# Shaping a minibinder against a tRNA hydroxylase

Let's begin with a histidine. It sits on a helix of our target, the tRNA-(Ms[2]io[6]A)-hydroxylase of Gammaproteobacteria, and a 70-residue helical minibinder gathers around it. Nothing here has been assayed: the structures and every effect on binding are a model's predictions.

Here is the target: MVLNYTIRSLLLATTTEAWLNAALNHLDLLLLDQANCEKKAAATAVSLLHRFDDDREFGLRLARIAREELKHFELVTHQLHLRQVADRYLSASRYAAQLHAWMSKQQPQRLIDQLLVCAMIEARSCERIGALLGVLDHELVKLYTKLHDAEDRHFEFYLAKAWQLDAAQCERRLGGLRALDAKLITDPDAEFRFHSGMPNVANG

And here is the starting binder: MRSPEELFNEFQLALARVARQSGISSEEYAQFHIRIDVEELRRAARRALRENGGDIEAAARAVIEAYFRR

Predicted complex (target, then binder):
Amino acid sequence: MVLNYTIRSLLLATTTEAWLNAALNHLDLLLLDQANCEKKAAATAVSLLHRFDDDREFGLRLARIAREELKHFELVTHQLHLRQVADRYLSASRYAAQLHAWMSKQQPQRLIDQLLVCAMIEARSCERIGALLGVLDHELVKLYTKLHDAEDRHFEFYLAKAWQLDAAQCERRLGGLRALDAKLITDPDAEFRFHSGMPNVANG
Amino acid sequence: MRSPEELFNEFQLALARVARQSGISSEEYAQFHIRIDVEELRRAARRALRENGGDIEAAARAVIEAYFRR
């Protein structure tokens, strides 16, 4: 199972103090986007179910992941309610869009790349939640701890499947994906989101 | 002046900051919050504020010392 990577060894950049300060100044937005991230993660797991009709065990694990992500969505939504945060539309995530654009256009390589992207998203989410746990208030630490518990297992699950299907492709592709994640996390980013880059120095 | 809830919120921000300055990892800090319930944390904050003349940062340092041996 453990391939050549852990979450820590996969990631080329870490969450900065600047991002953590932005999160503390935009807690409502953080939670709104977290709920969106959980919904998207569940939708992706369900989408992958349709691609693996001939692998019952993998399909059952994808279904479990989807249920876990929806449960996380419910927990975050409840916290939004408790904090009286109004619903509001958030545009599509820059981070997710760029990772998806990186994927090969041709099958079967695109499916391998999709699994690598899922693994990367889980790894980055785990690292970023870990950083948040040191700065959040009591109730949010408890919430984010619950979200955090599954992410390491989800990372390993997606990475292991990608490697099982085509280790050589993973080895060829992963370096570019790692570099892209690091670039997106460290580049200036005008919009604060859970996966956003370096916060803008506000002019007003 | 500040309500008890506002003081508690400011205390929690200071607690996180002081914990980081004291070398407490995010994992250790999370475990502290998992073990303590919110009412116990409120009581610890009120006691520390009382014992430190309302100084929020001193109160946070006192709680860090008491619970993390720093």

That histidine is His138. Target residues in this story are Glu17 and those numbered 130 and up; all others are the binder's. Each round mutates the reference, our best design so far.

## Round 1: Q12N/Y29S/I34H

With Q12N/Y29S/I34H, the modelled interface deteriorates sharply. In the reference, Gln12 hydrogen-bonds to the target's His138 backbone, Tyr29 covers Gly134, and Ile34 rests on Thr145. Asparagine may fall short and serine leave a gap, but the variant has no reliable pose to check.

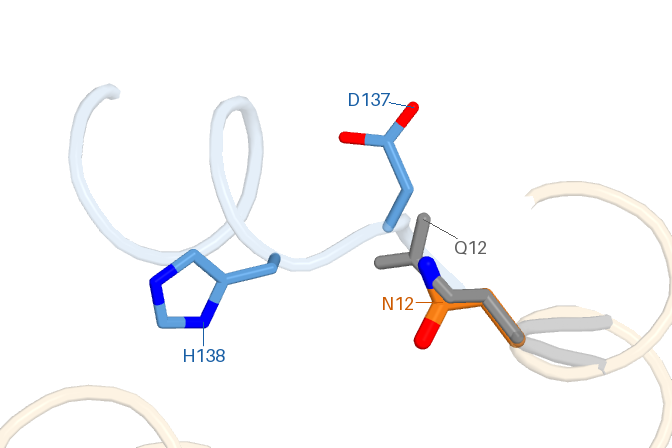
Q12N is overlaid on the earlier pose near Asp137 and His138, with the old side chain gray, the new orange and target residues blue. These views use one predicted model apiece and draw its polar contacts as dashes; the text goes by what most predictions agree on, which may be fewer bonds.

## Round 2: E10A

E10A comes out ahead in the prediction and becomes the reference. Neither glutamate nor alanine at this helix 1 position keeps contact with the target, so contacts don't explain the gain. Alanine may simply steady the helix.

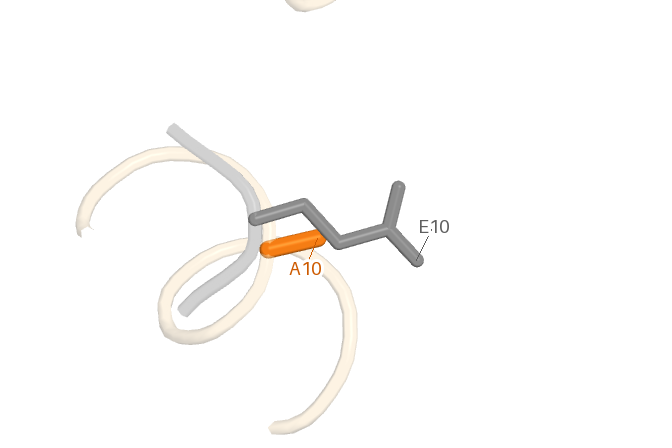
E10A is shown, with no target residue close enough to draw.

## Round 3: I34Q

I34Q is expected to hurt badly. Ile34, on helix 2, lies against the target's Lys142 and Thr145, and with glutamine the binder's placement becomes uncertain. This design may depend on that hydrophobic contact.

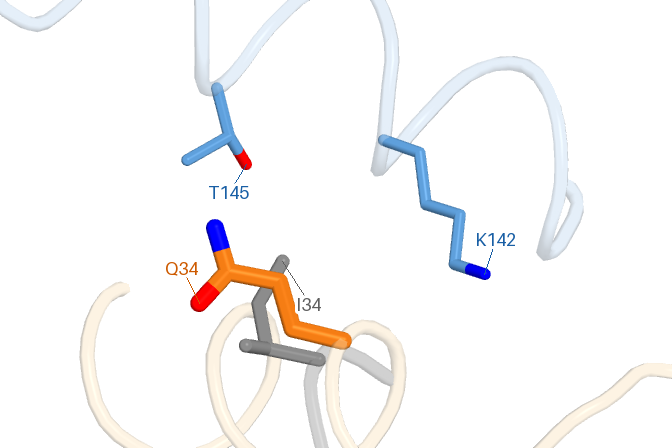
I34Q appears beside Lys142 and Thr145.

## Round 4: S26T/Y29E/L41F

S26T/Y29E/L41F is predicted to bind much worse. Ser26 touches the target's Leu133, Tyr29 its Gly134, and Leu41 its His138. Glycine's exposed backbone plausibly suits an aromatic ring better than a carboxylate, though either enlarged side chain could also be responsible.

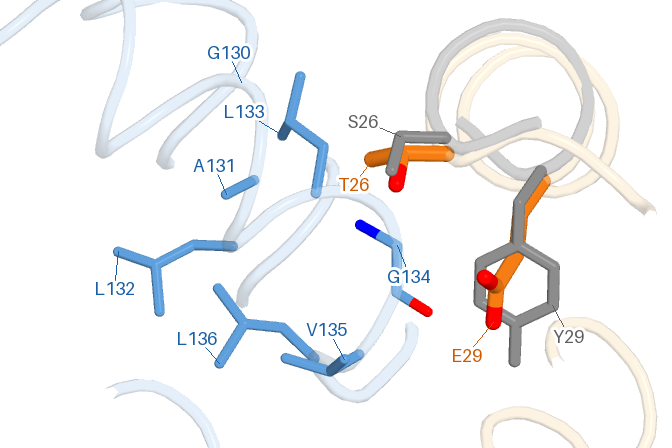
S26T and Y29E are overlaid on the earlier pose along Gly130 to Leu136.

## Round 5: Y29F/A30D/H33N

Y29F/A30D/H33N falls far behind in the prediction. Tyr29 loses only a hydroxyl, but Ala30 acquires a charge beside the target's greasy Leu133. Position 33 also gives up a histidine that hydrogen-bonds to His138 and touches Val141. We can't separate these effects.

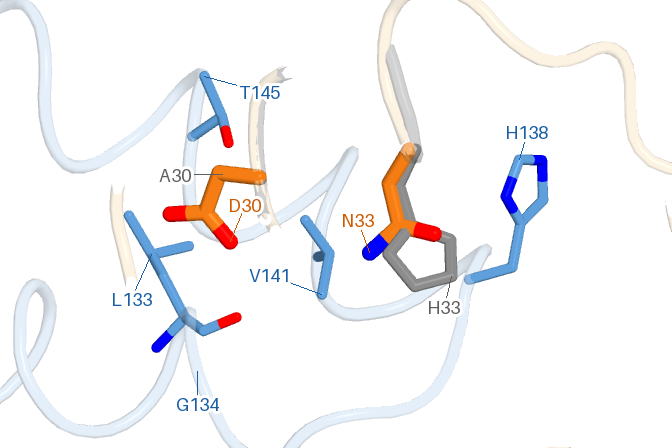
H33N and A30D are overlaid on the earlier pose near Leu133, Gly134, His138 and Val141.

## Round 6: D37Y

Under D37Y, the modelled interface deteriorates severely. Asp37 only grazes the target's His138, which hardly explains so large an effect. Aspartate may help shape the loop between helices 2 and 3, or tyrosine may be too bulky there.

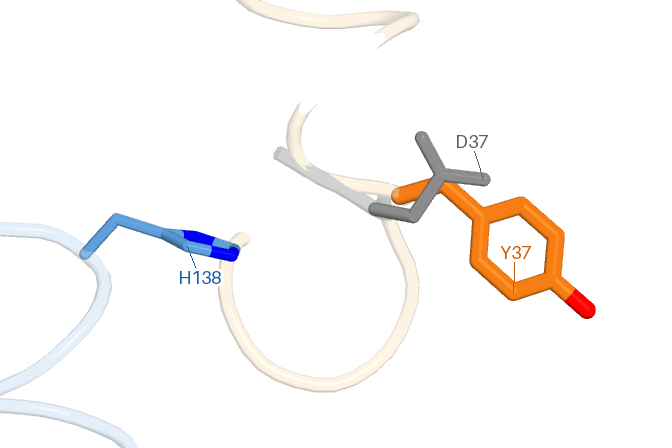
D37Y is overlaid on the earlier pose next to His138.

## Round 7: V38L/I64V

V38L/I64V is expected to help, and we keep both mutations. Val38, on helix 3, already leans on the target's His138. Leucine preserves that contact and adds a hydrogen bond through its backbone, perhaps by seating the helix differently. Position 64 stays off the interface, but could contribute through the fold.

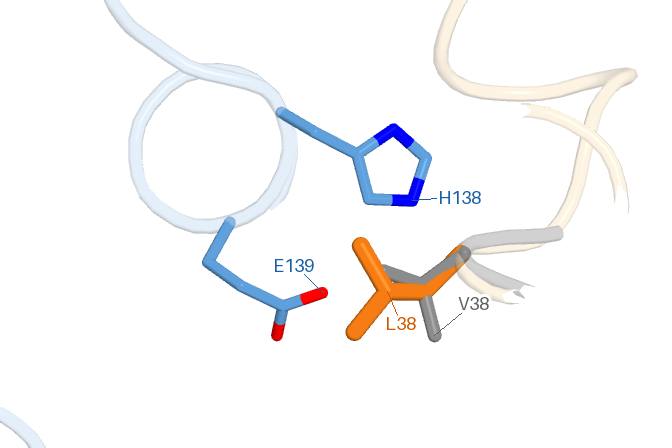
V38L appears with His138 and Glu139.

## Round 8: L7I/L13A/I34Q

L7I/L13A/I34Q is predicted to bind better, giving us a new reference. Where Ile34 merely touched the target's Thr145, glutamine also hydrogen-bonds to it. Positions 7 and 13 make no lasting target contact before or after.

Yet I34Q alone came out far behind in round 3. The changes at 7, 13, 38 or 64 may let helix 2 accommodate it, so its value seems to depend on context.

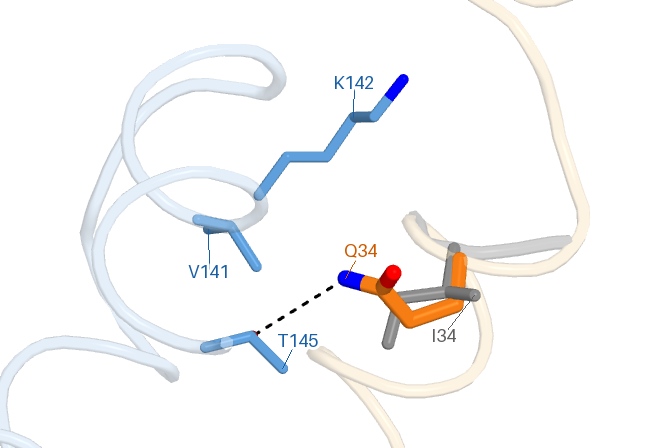
I34Q appears among Val141, Lys142 and Thr145.

## Round 9: A16K/S26T

A16K/S26T comes out well behind in the prediction, with no dependable pose. Ala16 fits against the target's Val135, where a long, charged lysine may lack room. Threonine adds a branch where Ser26 meets Leu133, and could crowd it too.

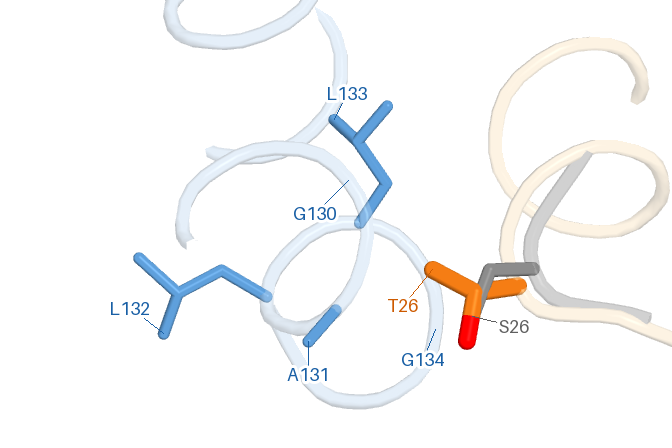
S26T is overlaid on the earlier pose beside Gly130 to Gly134.

## Round 10: S26I/I36D/L41H

We expect S26I/I36D/L41H to hurt considerably. Isoleucine again branches position 26 beside the target's Leu133. Meanwhile Leu41, which touches His138, and Ile36, which just brushes it, both turn polar, possibly spoiling the ring's hydrophobic surroundings.

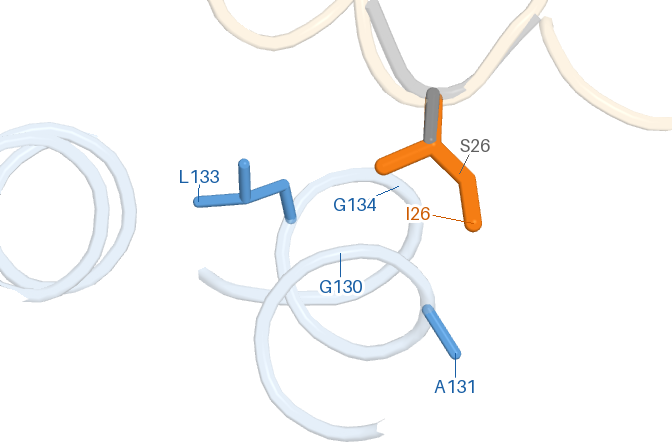
S26I is overlaid on the earlier pose near Gly130, Leu133 and Gly134.

## Round 11: S26N/A44I/R46E

The modelled interface improves with S26N/A44I/R46E, and all three carry forward. Ser26 lay against the target's Leu133; asparagine instead meets Gly134 and hydrogen-bonds to the Gly130 backbone, as serine did in the starting design.

Farther along, Gln34 gains contact with Lys142 and the Ile36 backbone hydrogen-bonds to that lysine, while Gln12 leaves Asp137. This suggests a small repositioning, to which positions 44 and 46 might contribute despite lying off the interface.

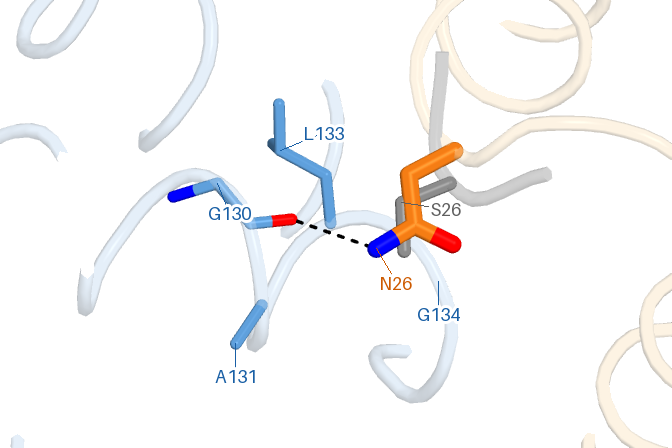
S26N appears with Gly130, Ala131, Leu133 and Gly134.

## Round 12: A30V/H33V/L38Q

For A30V/H33V/L38Q, predicted binding is far worse. Valine adds bulk where Ala30 meets the target's Leu133, and at 33 it cannot supply histidine's hydrogen bond to His138. Glutamine makes Leu38's contact with that same ring polar. Any of these could matter.

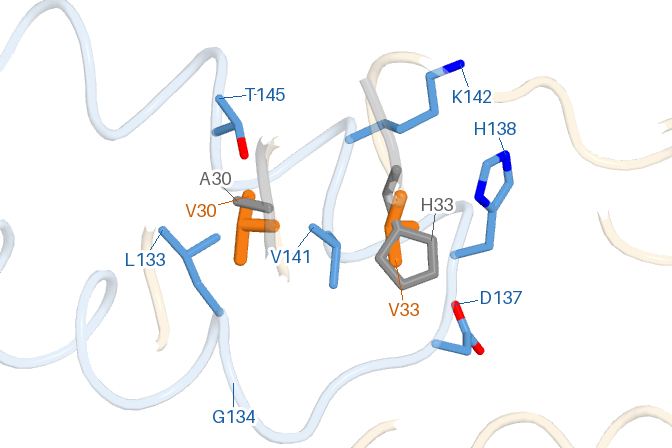
A30V and H33V are overlaid on the earlier pose near Leu133, His138 and Val141.

## Round 13: H33I/L38F

H33I/L38F also trails by a wide margin in the prediction. Both positions flank the target's His138. Isoleucine forfeits His33's side-chain hydrogen bond, and phenylalanine may overfill Leu38's space, so hydrophobicity alone seems insufficient here.

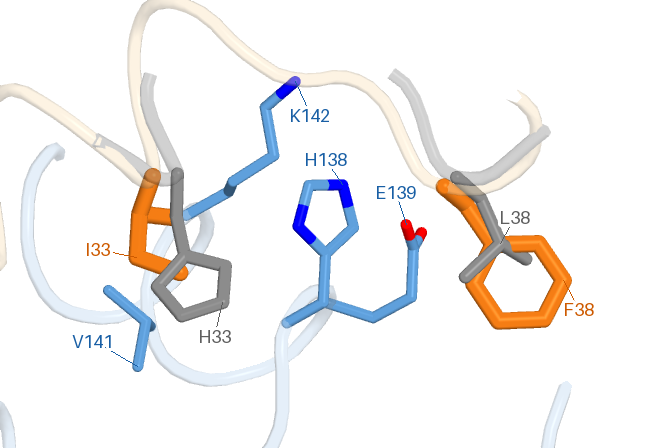
H33I and L38F are overlaid on the earlier pose near His138 and Val141.

## Round 14: R20V/N26D/D37M

R20V/N26D/D37M makes the modelled interface deteriorate greatly. Valine cannot form Arg20's salt bridge with the target's Glu17, and aspartate lacks the amide that Asn26 probably donates to Gly130. The loop's Asp37, only lightly touching His138 and Lys142, is replaced too.

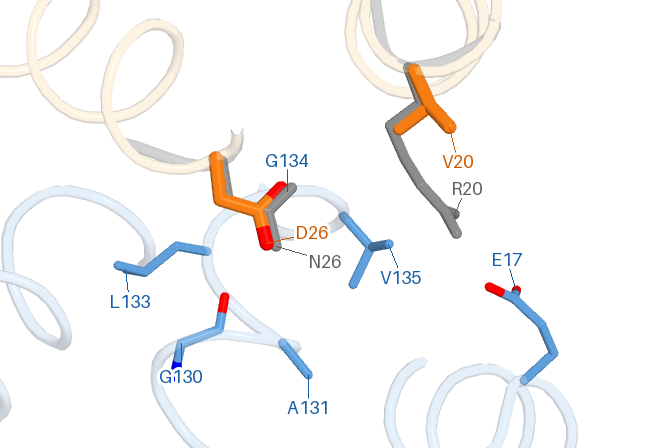
N26D and R20V are overlaid on the earlier pose near Glu17, Gly130 and Val135.

## Round 15: R20N/N26R/Q34D

R20N/N26R/Q34D is expected to do substantial harm. Position 20 again loses its charge opposite the target's Glu17, and arginine may be too long for Asn26's place by Gly130. Aspartate could attract Lys142, but may not span Lys142 and Thr145 as Gln34 does.

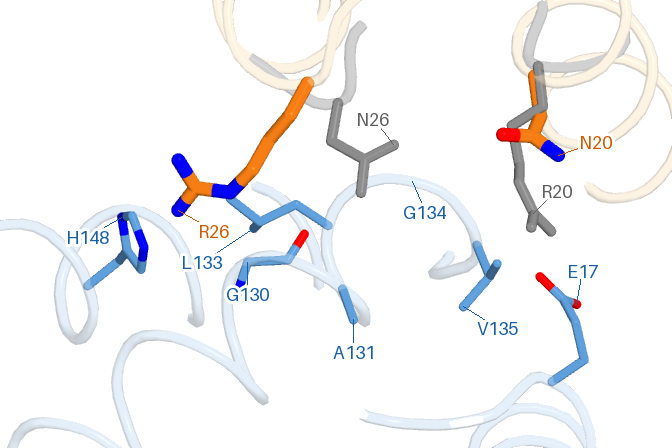
N26R and R20N are overlaid on the earlier pose near Glu17, Gly130 and Val135.

## Round 16: Q12V/A16K/L38A

Q12V/A16K/L38A is predicted to bind far worse. Valine removes the amide with which Gln12 can bond to the target's His138 backbone, lysine may again crowd Val135, and alanine offers His138 less cover than Leu38. The blame can't be apportioned.

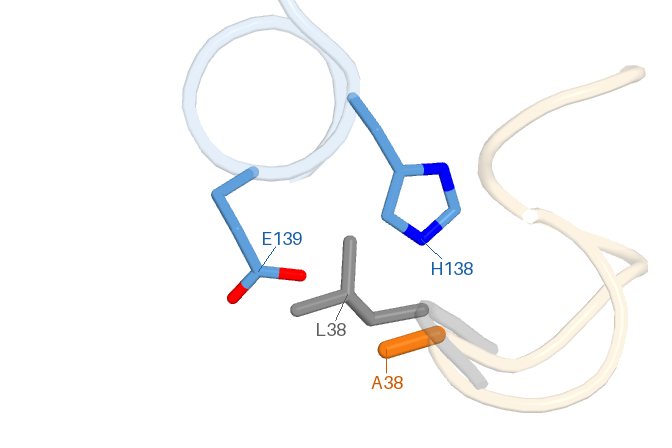
L38A is overlaid on the earlier pose beside His138 and Glu139.

## What this target wants

The best design is round 11's, carrying L7I/E10A/L13A/S26N/I34Q/V38L/A44I/R46E/I64V. Its interface is confidently modelled, and it is predicted to bind far better than the start.

Its sequence is: MRSPEEIFNAFQAALARVARQSGISNEEYAQFHQRIDLEELRRIAERALRENGGDIEAAARAVVEAYFRR

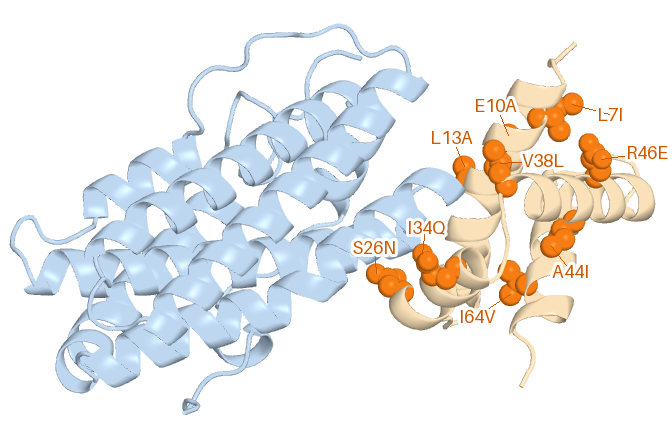
The final complex shows the target in pale blue, the binder in pale orange and side chains changed from the start as orange spheres.

The predictions favor surrounding the target's His138 with hydrogen bonds from Gln12, His33 and the Leu38 backbone, and with aliphatic packing from Ile36, Leu38 and Leu41. They favor small alanines at 16 and 30 against Val135 and Leu133, Tyr29's ring over Gly134, and a positive Arg20 opposite Glu17. Asparagine at 26 suits the Gly130 backbone, while glutamine at 34 fits against Lys142 and Thr145 only in some backgrounds.

They disfavor tyrosine at 37 and, more tentatively because these changes came in groups, branching or charge at 26, bulk or charge at 16 and 30, and losing Arg20 or His33. Positions off the interface deserve attention too, since every predicted gain includes at least one.